Editing a minibinder against an Actinomycetes carrier domain-containing protein

The target is a carrier domain-containing protein from Actinomycetes.

Target sequence: MMAIERLCELPPAERRAGLEDLVVAEFKTTLMMADDEDLPFDMSYFELGFTSLGITEVKERLETQLGRSVSTNVLFNSPTMERLIAYLADEVLADIFGSMPVDERDTSP

Starting binder sequence: SRESKRILAEAARKLANGDDISPEEIRRRKELAKELYREEPDNDAVYAVFMYLDLADLGGPELDEEQREFLRRVAERLEAQA

All structures and binding effects here are computed predictions; none is measured.

Round 1 looks at Tyr52Phe and Asp54Ser, in helix 3 of the starting binder, the initial template. Predicted call: greatly reduces binding. In the template, Tyr52 hydrogen-bonds to target Asn73 and rests on target Phe76, while Asp54 hydrogen-bonds to the backbone and side chain of target Ser52. The variant has no reliable pose, possibly because phenylalanine lacks the hydroxyl and serine lacks the carboxylate's reach.

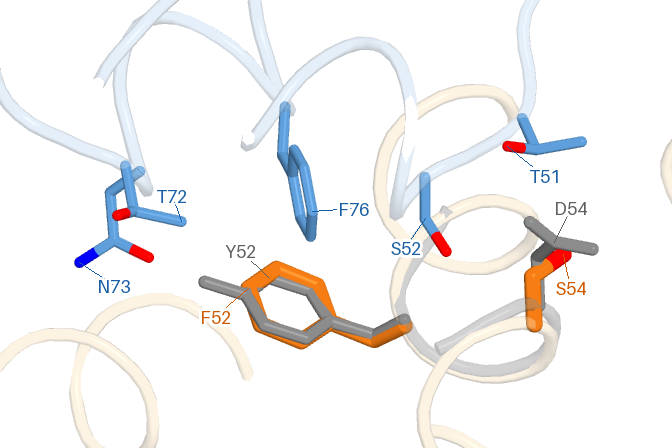
Asp54Ser and Tyr52Phe overlaid on the template's pose near target Ser52, Asn73 and Phe76, with old side chains gray, new ones orange and target residues blue. Only one of the repeated predictions is pictured each time, with dashes for its possible hydrogen bonds; some don't hold up in repeat predictions, and the text doesn't count them.

Round 2 makes Tyr37Met in helix 2, with Asp54Gln and Leu58Glu in helix 3. Owing to these edits, the modelled complex weakens sharply. Binder Tyr37 normally lies against target Phe46, and binder Leu58 against target Thr51 and Leu53. The variant cannot be placed with confidence. A charge beside the nonpolar target Leu53 may be costly, as may disturbing the bonds to target Ser52.

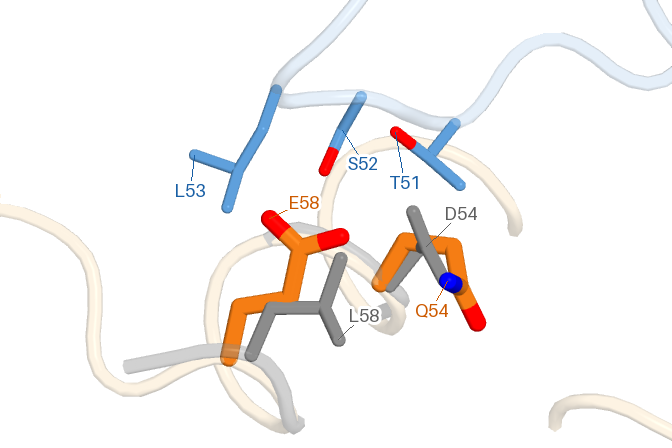
Leu58Glu and Asp54Gln overlaid on the template's pose, with target Thr51, Ser52 and Leu53.

In round 3, the binder bearing Asp54Glu and Leu55Ile is predicted to engage the target less tightly than the template does. Both original residues hold target Ser52, and binder Leu55 also touches target Phe76. No dependable pose emerges. The edits preserve charge and hydrophobicity, which suggests that side-chain length or branching matters here.

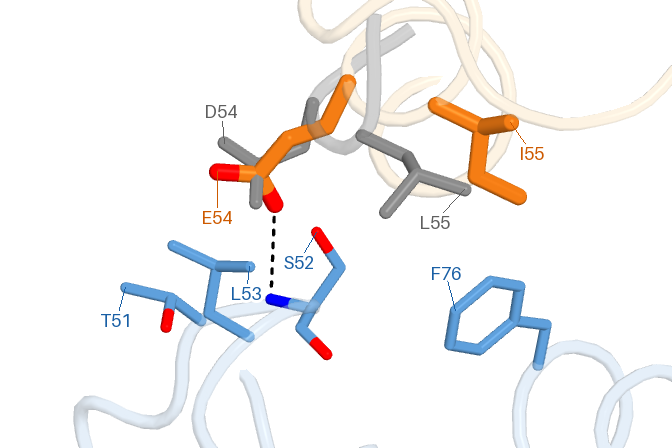
Asp54Glu and Leu55Ile beside target Ser52, Leu53 and Phe76.

Round 4 pairs Phe50Asn in helix 3 with Glu66Gly in helix 4. Binding-wise, the variant is predicted to be impaired. Binder Phe50 meets target Phe46, whereas binder Glu66 only grazes target Asn73. The new contacts are uncertain, but asparagine may be too polar for its aromatic neighbour, and glycine may loosen the helix.

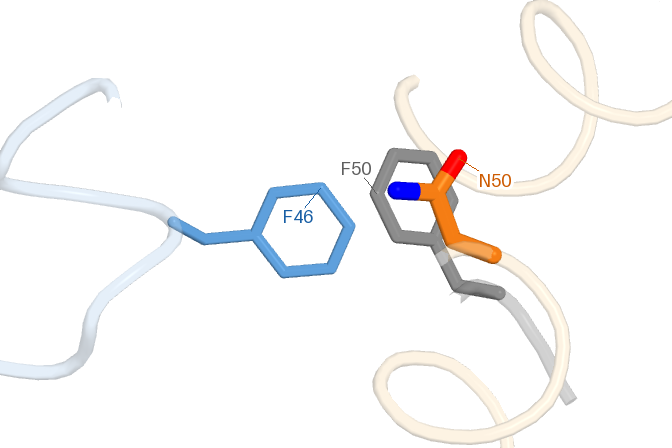
Phe50Asn beside target Phe46.

Round 5 looks at Asp44Tyr and Ala48Ser, both in helix 3. Predicted call: greatly enhances binding. Binder Asp44 forms a salt bridge with target Arg83; tyrosine instead hydrogen-bonds to that arginine and lies against both it and target Pro79. Binder Ala48 hardly reaches the target, whereas serine hydrogen-bonds to the target's Phe76 backbone and to its Asn77. Broader packing and new polar bonds may both contribute. This variant becomes the template.

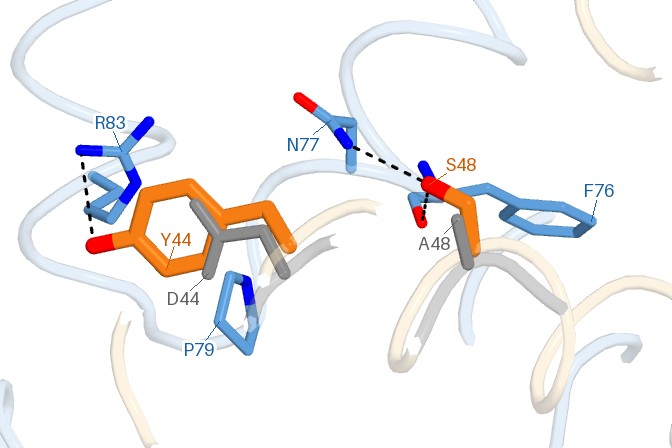
Asp44Tyr and Ala48Ser with target Phe76, Asn77, Pro79 and Arg83.

In round 6, owing to Tyr44Glu and Phe70Leu, the modelled complex weakens. Glutamate keeps contact with target Pro79 and restores the salt bridge to target Arg83, but gives up the ring's packing against that arginine. In helix 4, binder Phe70 spans target Asn73 and Asn77, while leucine reaches only the former. The charge pair apparently cannot make up for the aromatic surface removed.

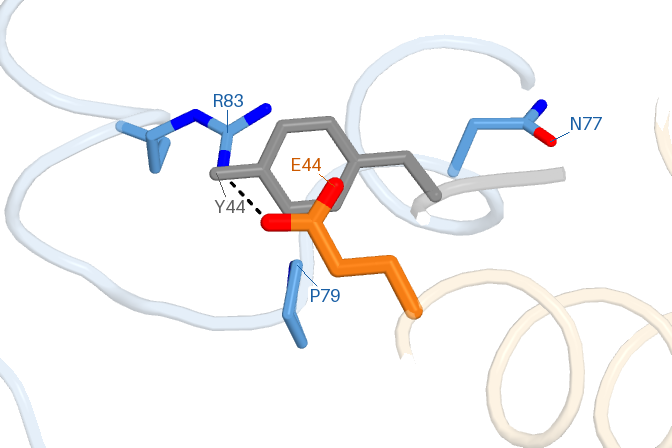
Tyr44Glu with target Asn77, Pro79 and Arg83.

In round 7, the binder bearing Phe50Gln and Gln67Asp is expected to hold the target far less tightly than the template does. Glutamine replaces the ring facing target Phe46, and aspartate replaces a helix 4 residue that skims target Thr72 and Asn73. With no trustworthy pose, a penalty for polarity beside target Phe46 remains an inference.

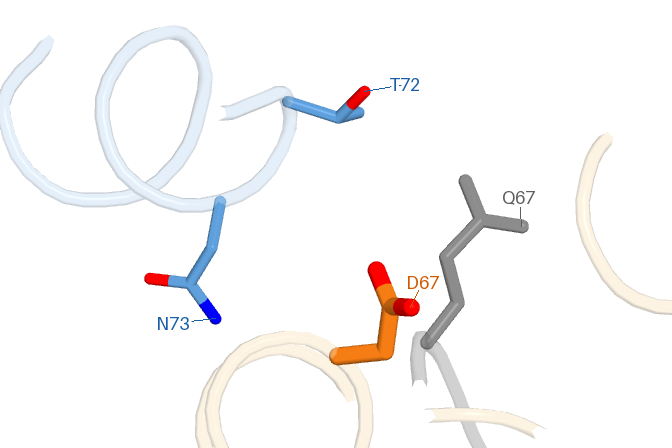
Gln67Asp beside target Thr72 and Asn73.

Round 8 combines Glu31Ala in helix 2 with Ala45Asp in helix 3. Predicted binding is essentially unchanged. Binder position 31 has no lasting target contact in either form, and position 45 only brushes target Asn77 before and after. Binder Tyr44 picks up contact with that asparagine, to no evident benefit, and the template stays.

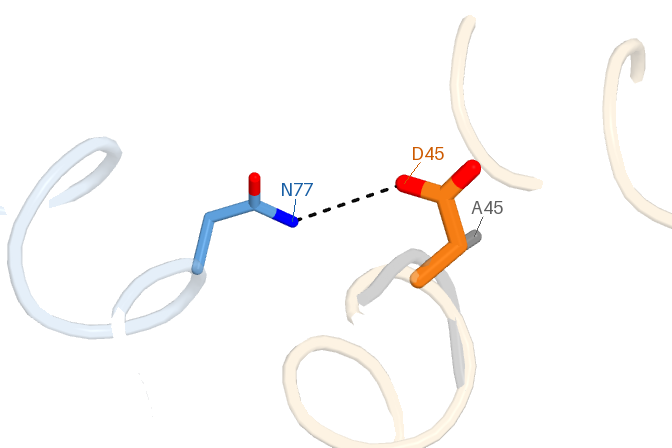
Ala45Asp beside target Asn77.

Round 9 looks at Ala45Asp with Gln67Met. Predicted call: makes little difference to binding. Both positions start at the fringe of the interface. Now the aspartate hydrogen-bonds to target Asn77 and the methionine settles against target Thr72. The added contacts do not explain the flat result, and the template is kept.

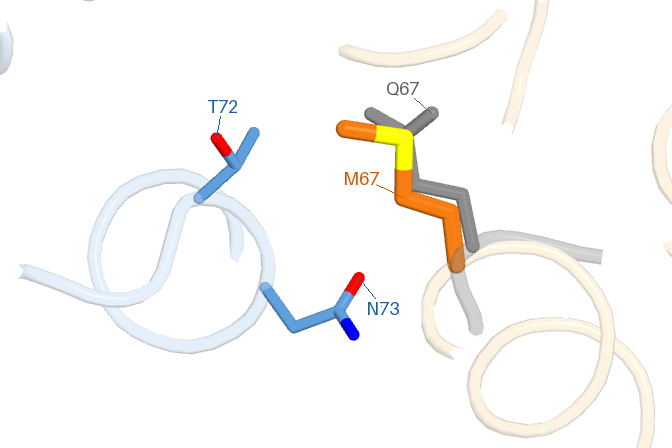
Gln67Met beside target Thr72 and Asn73.

In round 10, owing to Met51Asn and Tyr52Phe in helix 3, the computed complex weakens greatly. Binder Met51 nestles among target Ser52, Ile55 and Phe76. Asparagine retains only Phe76, though it adds a hydrogen bond to that residue's backbone. Binder Phe52 also stays on target Phe76 but loses tyrosine's bond to target Asn73. The new bond probably cannot repay the lost packing and hydroxyl together.

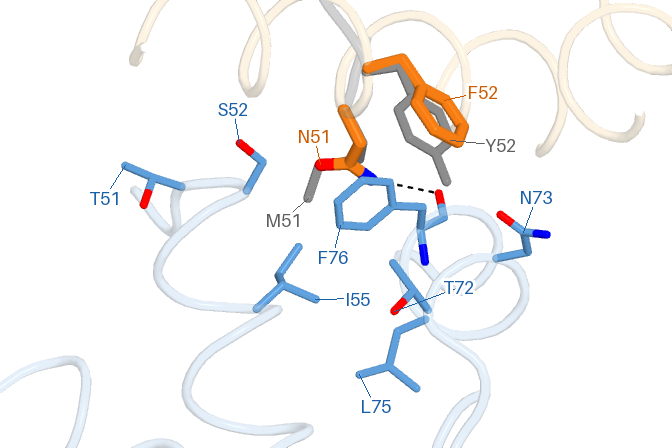
Met51Asn and Tyr52Phe with target Ser52, Ile55, Asn73 and Phe76.

In round 11, the binder bearing Phe50Val and Gln67Leu is predicted to engage the target much less tightly than the template does. Valine still touches target Phe46, and leucine sits against target Thr72 and Asn73. However, binder Tyr52 and Glu66 lose their hydrogen bonds to target Asn73, and binder Tyr37 shifts from target Pro79 to target Ser44. The cost may lie in these neighbouring changes.

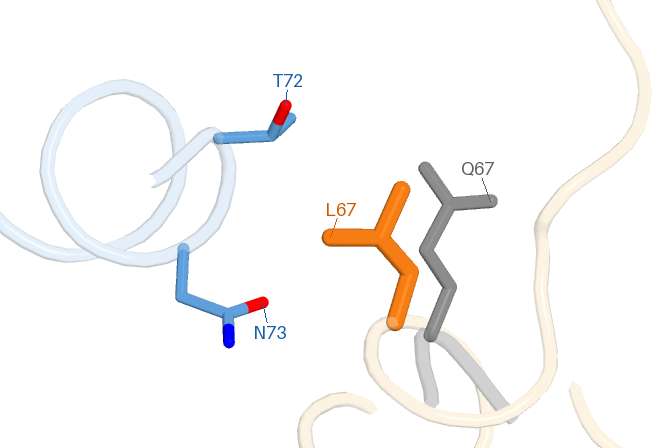
Gln67Leu beside target Thr72 and Asn73.

Round 12 makes Tyr47Ser and Phe50Trp in helix 3. Binding-wise, the modelled variant is severely impaired. Binder Tyr47 covers target Phe46 and the stretch from Phe76 to Pro79. Serine bonds to the target's Phe76 backbone but packs only against its Pro79. Tryptophan keeps contact with target Phe46, while binder Met51 loses target Ile55. A gap at position 47, extra bulk at 50, or both could be responsible.

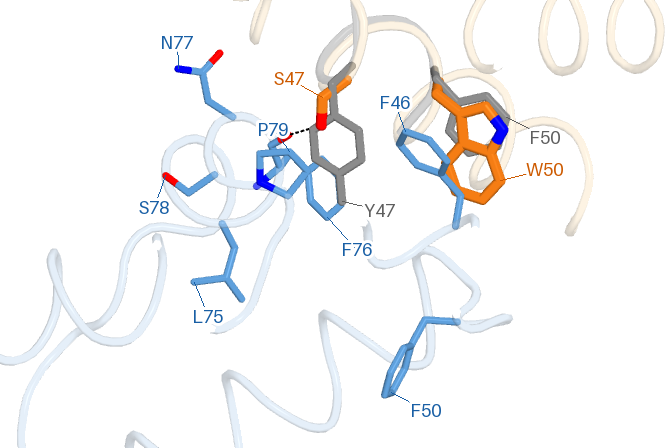
Tyr47Ser and Phe50Trp with target Phe46, Phe76, Asn77, Ser78 and Pro79.

Round 13 looks at Tyr37Leu, Ser48Val and Phe70Ala. Predicted call: greatly reduces binding. The edits remove, in order, a ring against target Phe46 and Pro79, a hydroxyl bonded to target Phe76 and Asn77, and a ring against target Asn73 and Asn77. Any of these losses could matter, and there is no reliable pose to help separate them.

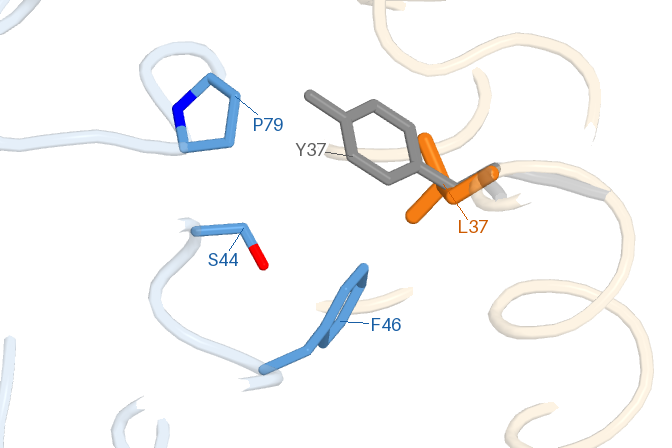
Tyr37Leu overlaid on the template's pose, with target Ser44, Phe46 and Pro79.

In round 14, owing to Ala45Asp and Tyr47Phe, the modelled complex strengthens. Phenylalanine keeps tyrosine's contacts with target Phe46, Phe76, Asn77 and Pro79, and trades target Ser78 for target Tyr45. The aspartate, like the alanine, scarcely reaches target Asn77, which binder Tyr44 now leans on. A ring without a hydroxyl may suit this largely nonpolar patch, although neither edit is tested alone. Both enter the template.

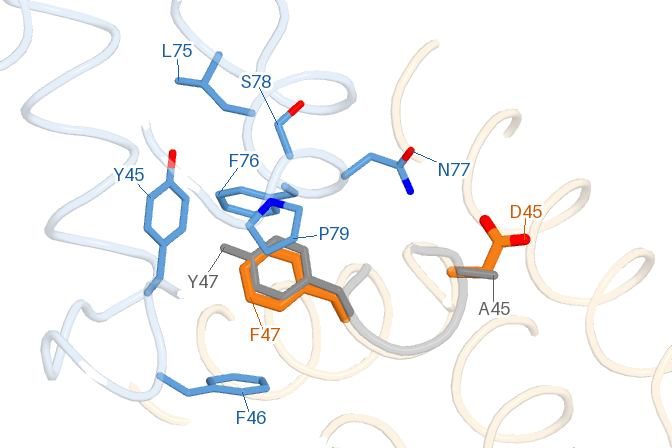
Tyr47Phe and Ala45Asp with target Tyr45, Phe46, Phe76, Asn77 and Pro79.

In round 15, the binder bearing Tyr37Phe and Tyr44Asp is expected to grip the target far less tightly than the template does. Position 37 keeps a ring for target Phe46 and Pro79, but position 44 loses the one spanning target Asn77, Pro79 and Arg83. That is the more drastic chemical change, though the uncertain pose leaves the cause open.

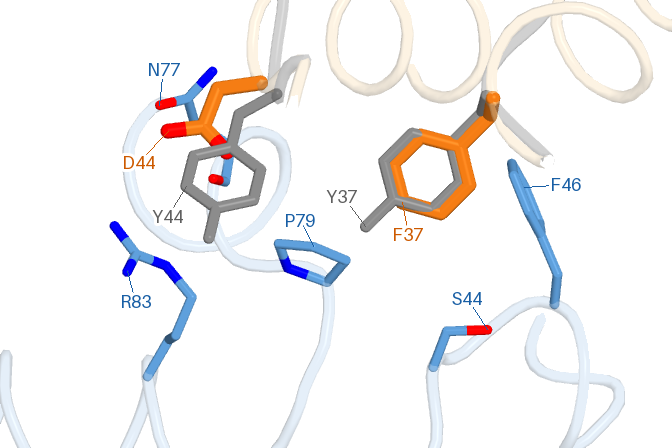
Tyr37Phe and Tyr44Asp overlaid on the template's pose, with target Phe46, Asn77, Pro79 and Arg83.

Round 16 combines Tyr37Phe, Phe50Ala and Glu76Arg. Binding-wise, the variant is predicted to be improved. Binder Phe37 keeps target Pro79 and releases target Phe46, which binder Ala50 still touches and binder Met51 now reaches. Binder position 76, in helix 4, makes no persistent target contact either way. Smaller side chains may let target Phe46 settle closer to helix 3, but no edit can be credited individually. All three join the template.

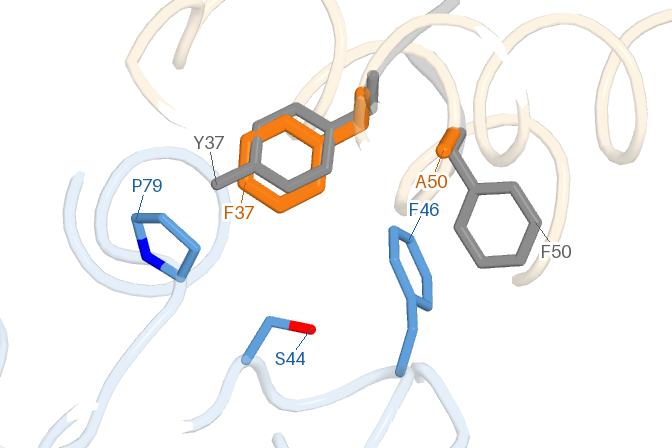
Tyr37Phe and Phe50Ala with target Ser44, Phe46 and Pro79.

In round 17, owing to Tyr44Val and Asp54Asn, the computed complex weakens sharply. The variant finds no convincing pose. Valine is probably too short to cover target Asn77, Pro79 and Arg83 as tyrosine does. Asparagine matches aspartate in size but lacks its charge, and may accept hydrogen bonds from target Ser52 less well.

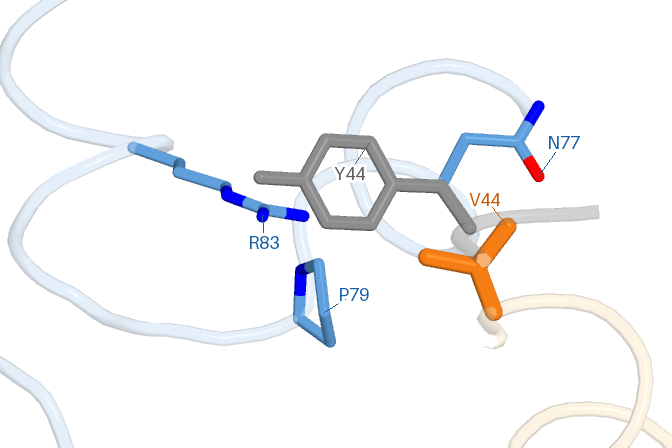
Tyr44Val with target Asn77, Pro79 and Arg83.

In round 18, the binder bearing Phe37Ala and Phe47Ile is predicted to engage the target far less tightly than the template does. Alanine loses the contact with target Pro79. Isoleucine keeps target Phe46 and Pro79 but no longer reaches target Tyr45 or Phe76, and binder Met51 slips off target Ile55. The smaller side chains seem to leave this patch underfilled.

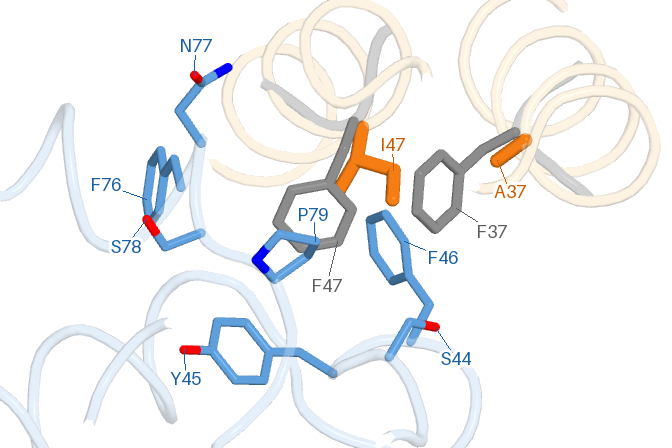
Phe47Ile and Phe37Ala with target Tyr45, Phe46, Phe76 and Pro79.

The best design is the template from round 16, predicted to bind far better than the start. It carries Tyr37Phe, Asp44Tyr, Ala45Asp, Tyr47Phe, Ala48Ser, Phe50Ala and Glu76Arg.

Final binder sequence: SRESKRILAEAARKLANGDDISPEEIRRRKELAKELFREEPDNYDVFSVAMYLDLADLGGPELDEEQREFLRRVARRLEAQA

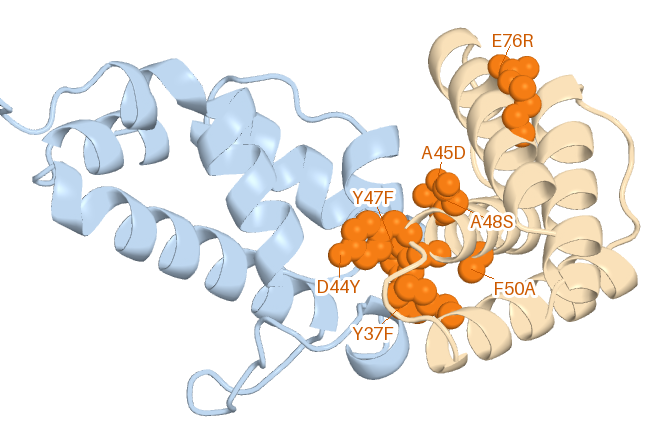
The whole final complex, with the target pale blue, the binder pale orange and side chains that differ from the start as orange spheres.

The predictions favor a binder whose helix 3 covers the target's nonpolar patch around Phe46, Phe76 and Pro79. On the binder, that means aromatic Tyr44 and Phe47 and a long, nonpolar Met51, flanked by Leu55, Leu58 and rings at 37 and 70. Position 50 can be as small as alanine, at least alongside Phe37 and Phe47. They also favor well-placed hydrogen bonds: binder Ser48 to the target's Phe76 backbone and Asn77, binder Tyr52 to target Asn73, and binder Asp54 to target Ser52.

Because the edits come in groups, advice on any one position is an inference. With that caution, the predictions argue against replacing binder Asp54, even conservatively, removing the hydroxyls at 48 and 52, giving up the rings at 37, 44, 47 and 70, or putting polar amides at 50 and 51. Extra contacts at the fringe, as from position 67, bring no predicted gain in the variants tried.